# Fitting a minibinder to a helix and its neighboring loops on cytidine deaminase

This site on Kitasatospora cytidine deaminase posed a mixed chemical problem. A helix presented small hydrophobic side chains between charged ones, while nearby loops rich in glycine and proline offered mostly backbone. A binder had to cover the nonpolar surface and still leave the polar groups with partners.

Target sequence: MNGPTPAQGVVFDPNPAGTCPDETAARLVATAYETIRSRYVEGRRQIAAAGLAADGRVYVGVHLEAMVGCYSLCAERAALAQAAVYTDQPLVAMAAVRYPKPSEGGPARIVAPCGGCRELLSDHAPGLRVVVPREGRGLLVPLAELLPDKYVGTKWATTPANYHQ

Starting minibinder, 90 residues: DDDEKYDAYARELKAAFAGPADSERERAIRFYEFAYFARLFMGPDVSDKIIDRALDKAYNGKLSEEEKAEARRLMRDPEELERKLREAGR

Predicted complex (target, then binder):
């Protein structure tokens, strides 16, 4: 692991999950929406994600569809990878927005992360909160609630993990 | 009211949804999308006074009373709001 390019100095709460301002969710949704509205390409780029890192910066990614579907890149994973280029600080909040196809009409929509993104985000940002659509609302929830009983192996362990807590 | 969070929601949504539009059609679609996302964060039970305040902040006070009444109605009726968006196209 190497240090990132120096980030602009901002004092952050390293665990903002319980103290994240309500407007953080709206900020990230708006950023993701603007990103996908401007970058949408039918069949190729459908979703954008915006992640706030503890360094105070927002990192964005767009979905990239591949001919072989299992190799498509989720917007959330793209945003995480972008953040990793510039900071060692973890992502603390994330939202993703799907733009409607021309045939669909209707609004752009908040989407929850897929299972693969839940795994990767949990491994790199265990305190992350994500905006999910729930009961007609956009709610910022701990990612841990979306991946209960996540597999935890020993490949990164330097001390025994406490699996029963 | 003194709900700083609703002012913050309006401020954060303004640039994406209430900013300049290239056409009247695009402006209408973005107006409906503003109402859609505002409802998601403010909730279905937020008062008319709070909705009007958010609209005034996002649109710099330039919405007519008729437009604000329509936004309030649509924010309380998500099925109709989605229908309006489908009818407007894209």
């Amino acid at each position: 692991m190497n240090g990132p390019t120096p980030a602009q100095g901002v004092v952050f709460d390293p665990n903002p999950a319980g103290t994240c301002p309500d407007e953080t969710a709206a900020r990230l949704v708006a950023t993701a929406y603007e990103t996908i509205r401007s970058r949408y390409v039918e069949g190729r780029r459908q979703i954008a994600a915006a992640g706030l890192a503890a360094d105070g910066r927002v990192y964005v990614g767009v979905h990239l569809e591949a001919m072989v579907g299992c190799y498509s890149l989720c917007a959330e994973r793209a945003a995480l990878a972008q953040a990793a280029v510039y900071t060692d600080q973890p992502l603390v909040a994330m939202a993703a927005v799907r733009y409607p196809k021309p045939s669909e009409g209707g609004p752009a929509r908040i989407v929850a992360p897929c299972g693969g993104c839940r795994e990767l985000l949990s491994d790199h940002a265990p305190g992350l909160r994500v905006v999910v659509p729930r009961e007609g609302r956009g709610l910022l929830v701990p990612l841990a609630e979306l991946l209960p009983d996540k597999y935890v192996g020993t490949k990164w362990a330097t001390t025994p993990a406490n699996y029963h807590q | 009211d003194d709900d700083e969070k609703y002012d913050a929601y309006a401020r954060e949504l303004k640039a994406a949804f209430a900013g300049p539009a290239d056409s009247e059609r695009e402006r209408a679609i973005r107006f409906y999308e503003f109402a859609y996302f505002a409802r998601l964060f403010m909730g279905p039970d937020v008062s008319d006074k709070i909705i009007d305040r958010a609209l005034d902040k996002a649109y710099n006070g330039k919405l007519s009373e008729e437009e604000k009444a329509e936004a309030r109605r649509l924010m309380r009726d998500p099925e109709e709001l989605e229908r309006k968006l489908r009818e407007a196209g894209r």

All structures and binding effects here were computed, and none was measured.

The starting design laid its first two helices against the target's helix and reached the Gly105–Arg109 loop of the target with its second and fifth. Each variant mutated the binder and was compared with the best design so far.

## F41K/R90L

With F41K/R90L, predicted binding was much poorer. The variant had no reliable pose. In the starting binder, Phe41 on helix 2 covered target Ala25, Ala26, Val29 and Gly138, while the terminal Arg90 only grazed the target. Putting a charge on that nonpolar patch was a plausible cause, although the two mutations were not separated.

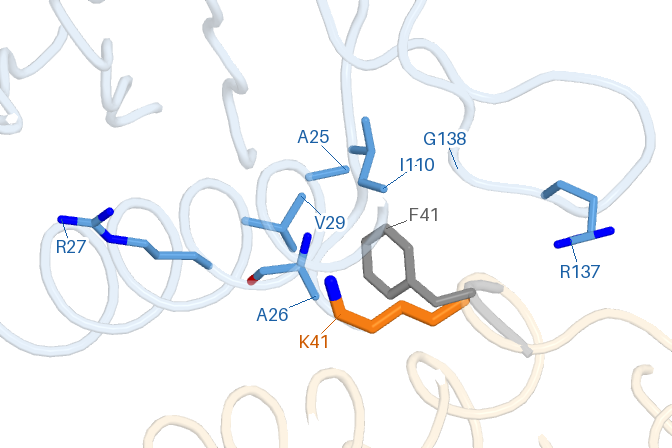
F41K laid onto the earlier pose near target Ala25, Ala26 and Val29, with the old side chain gray, the new one orange and target residues blue. Throughout, dashed lines are the polar contacts of just the one model drawn; a bond that most other predictions lack is treated as absent in the text.

## D2E/M42F/A88L

On trying D2E/M42F/A88L, binding rose, per the model. Binder positions 2 and 88 made no lasting target contact, and Phe42 merely brushed target Arg137, as methionine had. Elsewhere, binder Phe37 gained packing on target Tyr33, and target Arg37 traded a salt bridge with binder Glu26 for a hydrogen bond to the backbone of binder Ala16. The benefit may have been indirect. All three mutations were carried forward.

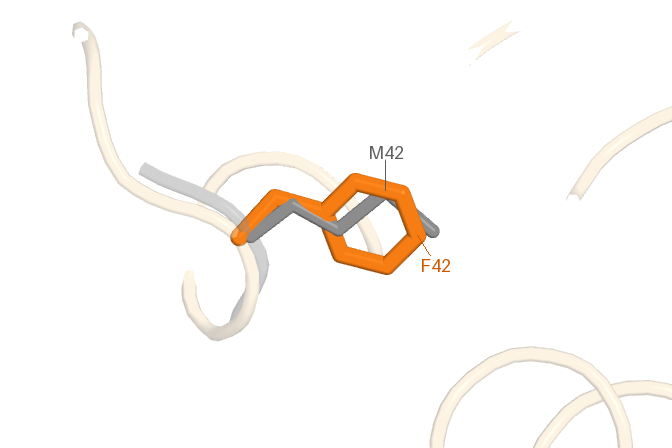
M42F, with no target residue near enough to draw.

## E12Y/F41L/I50V

E12Y/F41L/I50V probably left the binder holding less tightly, by prediction. On helix 1, Tyr12 hydrogen-bonded to target Glu23 but gave up the glutamate's salt bridge with target Arg27. Leu41 still covered target Ala25 and Ala26 but no longer reached Val29 or Gly138, suggesting that leucine was too small. Binder position 50 lay outside the interface.

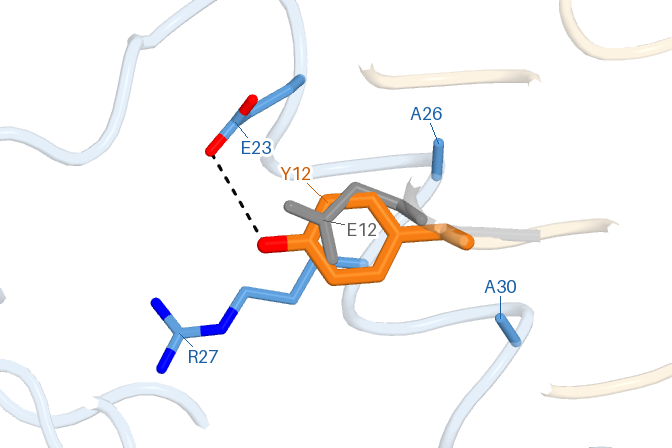
E12Y beside target Glu23, Ala26, Arg27 and Ala30.

## E12Y/I29A/N60E

The E12Y/I29A/N60E change seemed to hurt predicted binding badly. Tyr12 again packed on target Ala26 and Arg27 without the salt bridge, and binder Phe41 slipped off target Gly138. Binder positions 29 and 60 had no steady target contact. Both tyrosine variants thus pointed toward an acid at position 12, though neither isolated it.

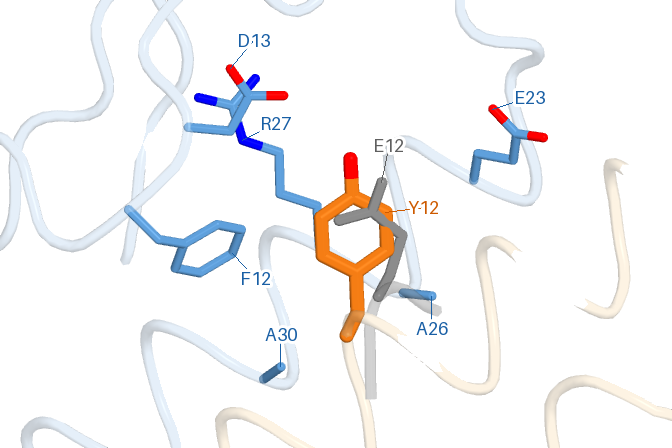
E12Y near target Glu23, Ala26 and Arg27.

## V46A/I50A

Once V46A/I50A was made, computed binding was better. Neither position, one in a loop and one on helix 3, held the target before or after. Binder Leu13 gained packing on target Ala26, while binder Phe37 lost it on target Tyr33. Smaller side chains may have let the helices settle differently. This became the best design so far.

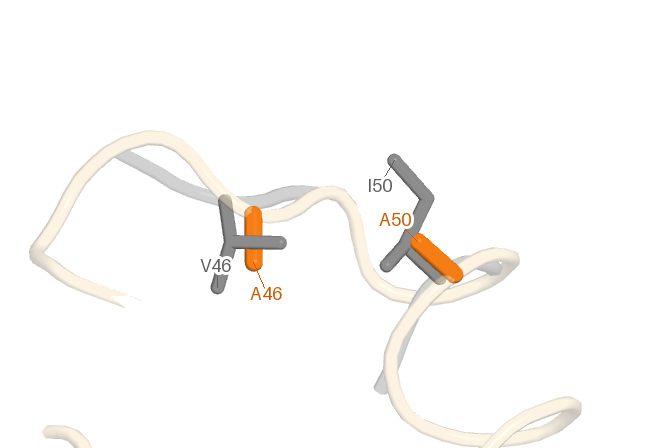
V46A/I50A, with no target residue within drawing range.

## A15P/K49E/R73E

With A15P/K49E/R73E in place, binding held steady, per the model. Pro15 skimmed target Glu34 just as alanine had, and the two charge reversals lay away from the target. A new hydrogen bond from binder Arg90 to the backbone of target Gly106 brought no evident benefit, and the variant was not kept.

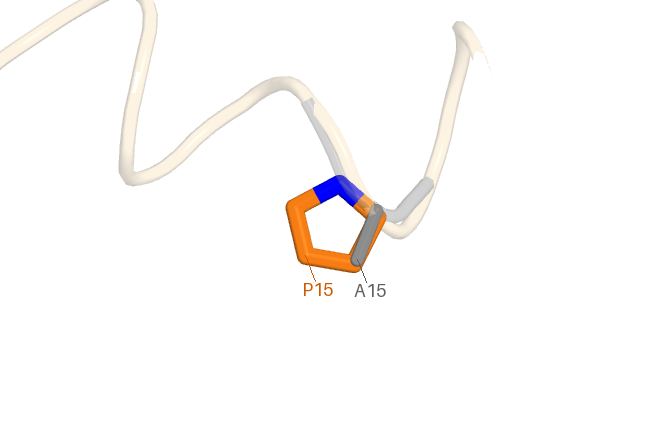
A15P, shown without target residues because none was close enough.

## A16V/F42V/L85Q

A16V/F42V/L85Q was predicted to leave the binder attached far less tightly. Binder Ala16 had packed on target Ala30 and hydrogen-bonded through its backbone to target Arg37. Valine added contact with target Tyr33 and Glu34 but lost that bond, perhaps because its branched side chain pushed the helices apart. Gln85 put a polar group where leucine had covered target Gly106 and Pro107, and Val42 stayed peripheral.

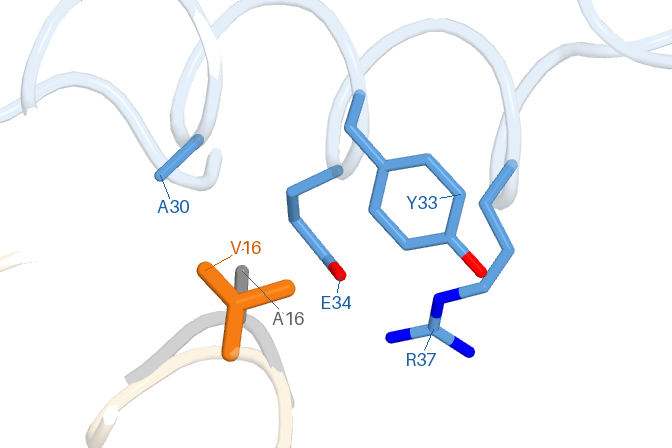
A16V facing target Ala30, Tyr33, Glu34 and Arg37.

## Y9K/G43D/E82W

The Y9K/G43D/E82W change appeared to hurt binding in the model. Lys9 formed a salt bridge with target Asp22, and Asp43 formed one with target Arg137. However, Trp82 replaced the glutamate's salt bridge to target Arg109 with packing, and binder Phe41 lost its backbone hydrogen bond to Arg137. The new ion pairs apparently did not repay the losses, as can happen when water competes for exposed charges.

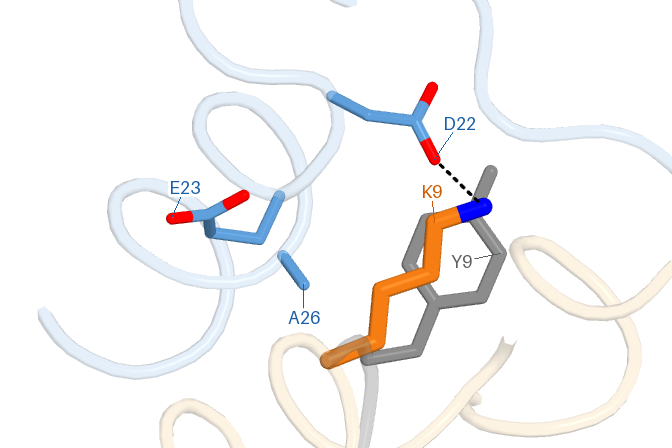
Y9K next to target Asp22, Glu23 and Ala26.

## L13A/E33N/R90L

When L13A/E33N/R90L was introduced, expected binding was far poorer. In the best design so far, binder Arg90 packed on target Tyr99 and Pro100, hydrogen-bonded to Tyr99, and paired its backbone with that of target Gly106. Leu90 only grazed target Pro102. Binder Ala13 no longer reached target Ala26, and binder Asn33 lost the glutamate's hydrogen bond to target Tyr33. The whole pose shifted, plausibly because several anchors weakened together.

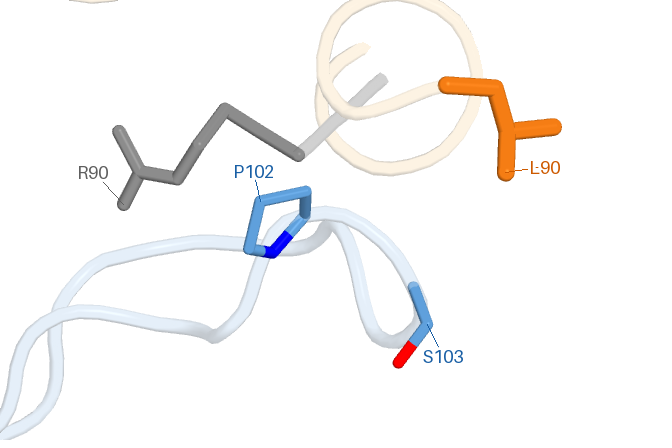
R90L near target Pro102 and Ser103, with the old binder laid onto the new pose.

## R30Y/E33D/R90L

On trying R30Y/E33D/R90L, binding dropped sharply, per the model. Binder Tyr30 replaced a close approach of like charges with packing on target Arg37, which should in principle have helped. Yet binder Asp33, one carbon shorter than glutamate, kept its hydrogen bond to target Tyr33 while losing target Pro107 and the bond to the Ala108 backbone. Leu90 made no lasting contact. Losing hold of the target's loop probably outweighed any electrostatic relief.

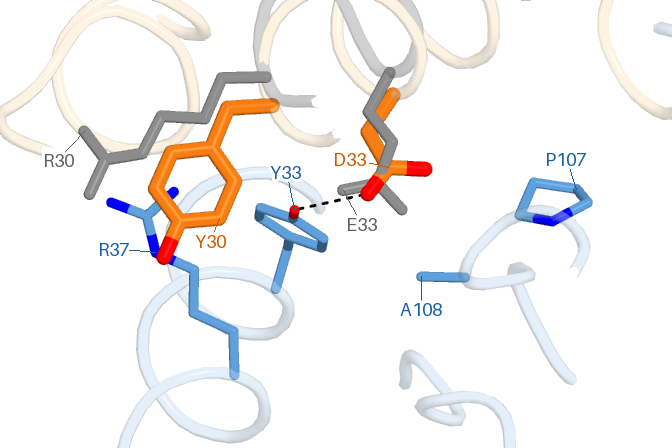
E33D and R30Y with target Tyr33, Arg37, Pro107 and Ala108.

## A16Y/F42H/R86L

A16Y/F42H/R86L probably left the binder much weaker, according to the prediction. No dependable pose emerged. Tyrosine may have been too bulky where binder Ala16 met target Ala30, in keeping with the valine variant. However, binder Arg86, which had rested on target Gly105, and the peripheral Phe42 changed too.

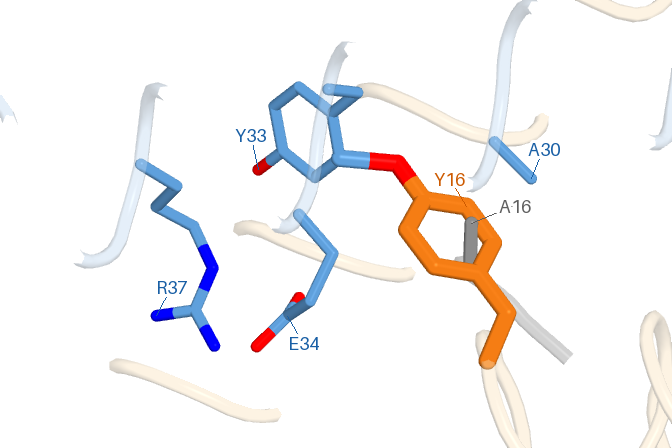
A16Y among target Ala30, Tyr33, Glu34 and Arg37.

## R30Y/F37Q/R90M

The R30Y/F37Q/R90M change seemed to do great harm to modelled binding. The complex could not be placed with confidence. Binder Phe37 had covered target Val29 and Ala108, a nonpolar surface ill suited to glutamine's amide, and Met90 lacked arginine's hydrogen-bonding tip. Either could have mattered, and the share of Tyr30 remained unknown.

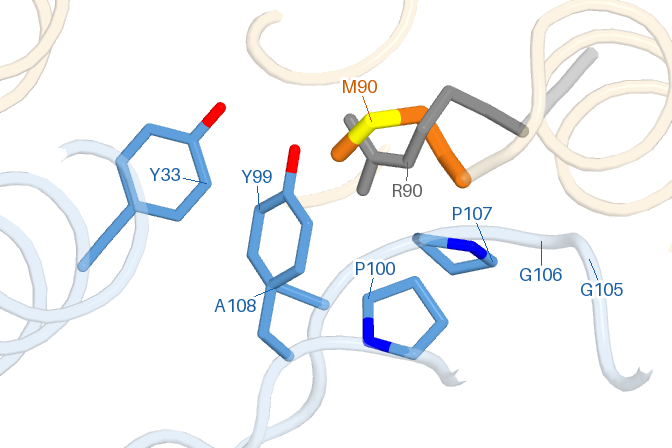
R90M laid onto the earlier pose near target Tyr99, Pro100 and Gly106.

## E12L/R90Y

With E12L/R90Y, binding was predicted to be much poorer. No trustworthy pose was found. Leu12 removed an acid that had lain against target Glu23, Ala26 and Arg27. At binder position 90, a rigid ring may have been unable to follow arginine's path along target Tyr99 and Pro100.

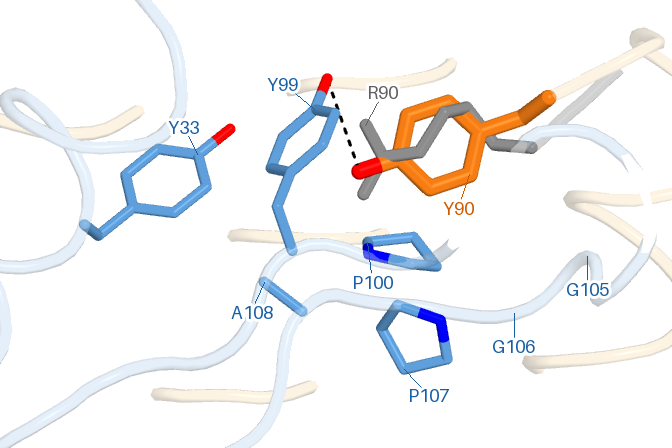
R90Y beside target Tyr99, Pro100 and Gly106.

## R11Y/R39E/R86E

After R11Y/R39E/R86E, binding fell steeply, per the model. Tyr11 lost the arginine's salt bridge to target Glu23, Glu86 let go of target Gly105, and Glu39 remained marginal. Together the mutations made the binder considerably more negative, which may have disfavored its approach to acidic target residues such as Glu23 and Glu104.

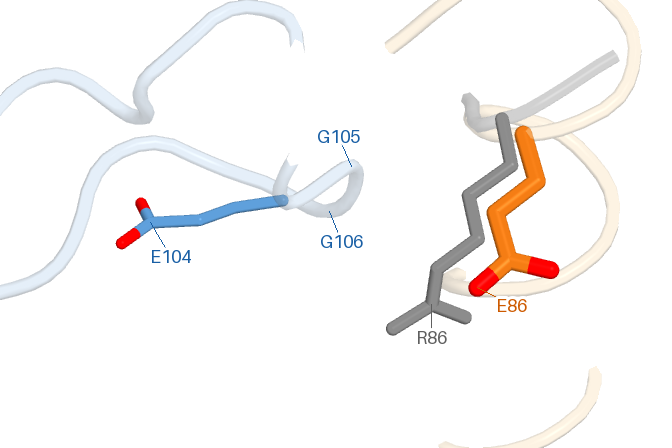
R86E near target Glu104, Gly105 and Gly106.

## F42E/R90K

F42E/R90K likely left the binder holding far more loosely, by computation. The variant had no convincing pose. Lysine kept the charge at binder position 90 but lacked the flat guanidinium group that may have suited target Tyr99. Glu42 also put a charge in place of a ring that had scarcely met the target, so disturbed packing within the binder was another possibility.

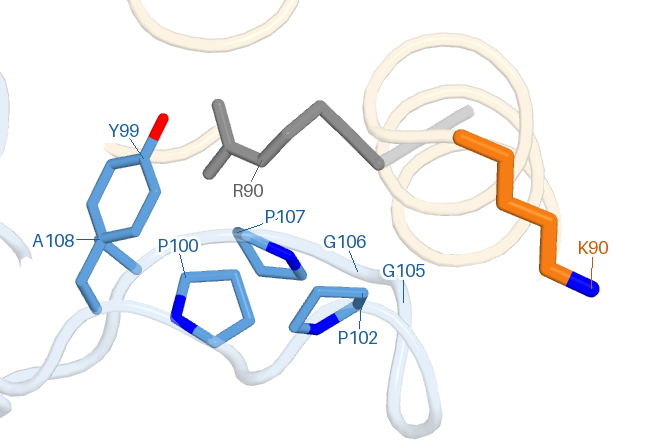
R90K laid onto the earlier pose by target Tyr99, Pro100 and Gly106.

## A15P/A18G/R73E

The A15P/A18G/R73E change seemed to help predicted binding. None of the new residues held the target, though binder Phe37 regained target Tyr33 and binder Phe41 lost target Gly138. Since A15P and R73E had been neutral alongside K49E, either adding Gly18 or retaining Lys49 may have made the difference. The contacts did not settle it. All three mutations were kept.

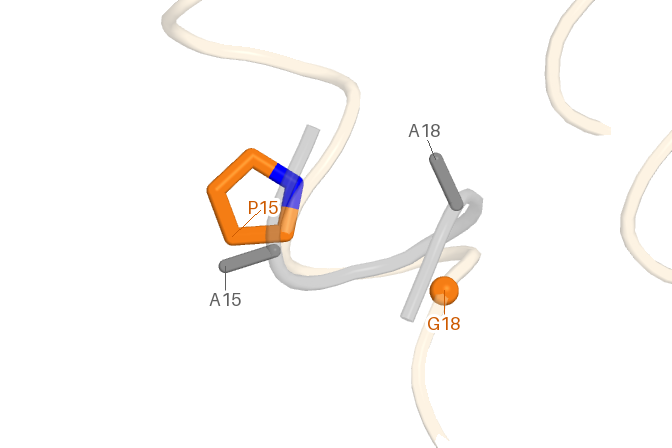
A15P/A18G, with no target residue close enough to appear.

## A16S/F37Y/R86D

Once A16S/F37Y/R86D was made, expected binding was far poorer. No pose could be trusted. Binder Phe37 had nestled among target Val29, Tyr33, Ala108 and Ile110, where an added hydroxyl might have been buried without a partner. Ser16 brought another hydroxyl against target Ala30, and Asp86 replaced the arginine on target Gly105. Their effects could not be separated.

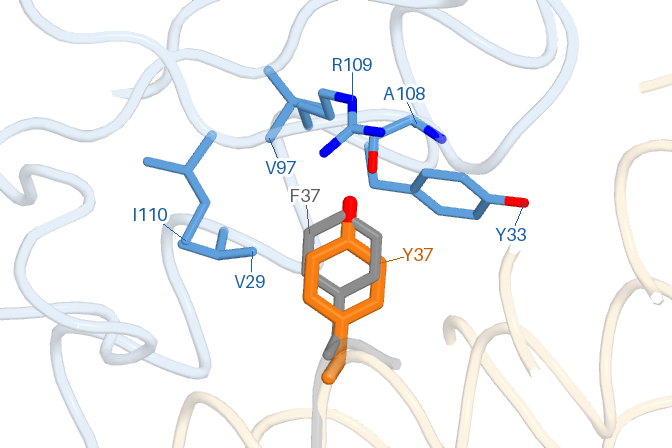
F37Y laid onto the earlier pose among target Val29, Tyr33, Ala108 and Ile110.

## What the target wanted

The best design overall carried D2E/A15P/A18G/M42F/V46A/I50A/R73E/A88L. It had a confidently modelled interface and was predicted to bind far better than the starting design.

Final sequence: DEDEKYDAYARELKPAFGGPADSERERAIRFYEFAYFARLFFGPDASDKAIDRALDKAYNGKLSEEEKAEARELMRDPEELERKLRELGR

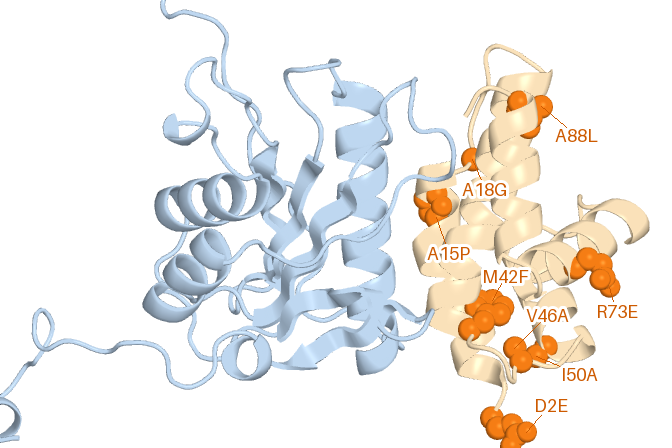
The final complex, with the target pale blue, the binder pale orange and side chains differing from the start as orange spheres.

Every retained mutation lay outside the main contacts, so the predictions favored preserving the interface and adjusting the scaffold behind it. Because mutations came in groups, the preferences of single positions remained inferences.

On the target's nonpolar surface, the predictions favored binder Phe37 and Phe41 around Val29, Leu13 on Ala26, and a small Ala16 against Ala30. Binder Leu40 covered target Ile110 and made backbone hydrogen bonds with Arg137 and Gly138, while binder Tyr36 and Leu85 covered target Pro107.

Among polar groups, they favored a full-length binder Glu33 bridging target Tyr33 and the Ala108 backbone. Binder Arg11 paired with target Glu23, binder Glu12 lay beside target Arg27, and binder Glu82 paired with target Arg109. Binder Arg86 and Arg90 held the target's loop at Gly105 and Tyr99.

The predictions argued against polar or smaller replacements for binder Phe37 and Phe41, anything larger than alanine at position 16, a shorter side chain at 33, and giving up Glu12, Arg86 or Arg90.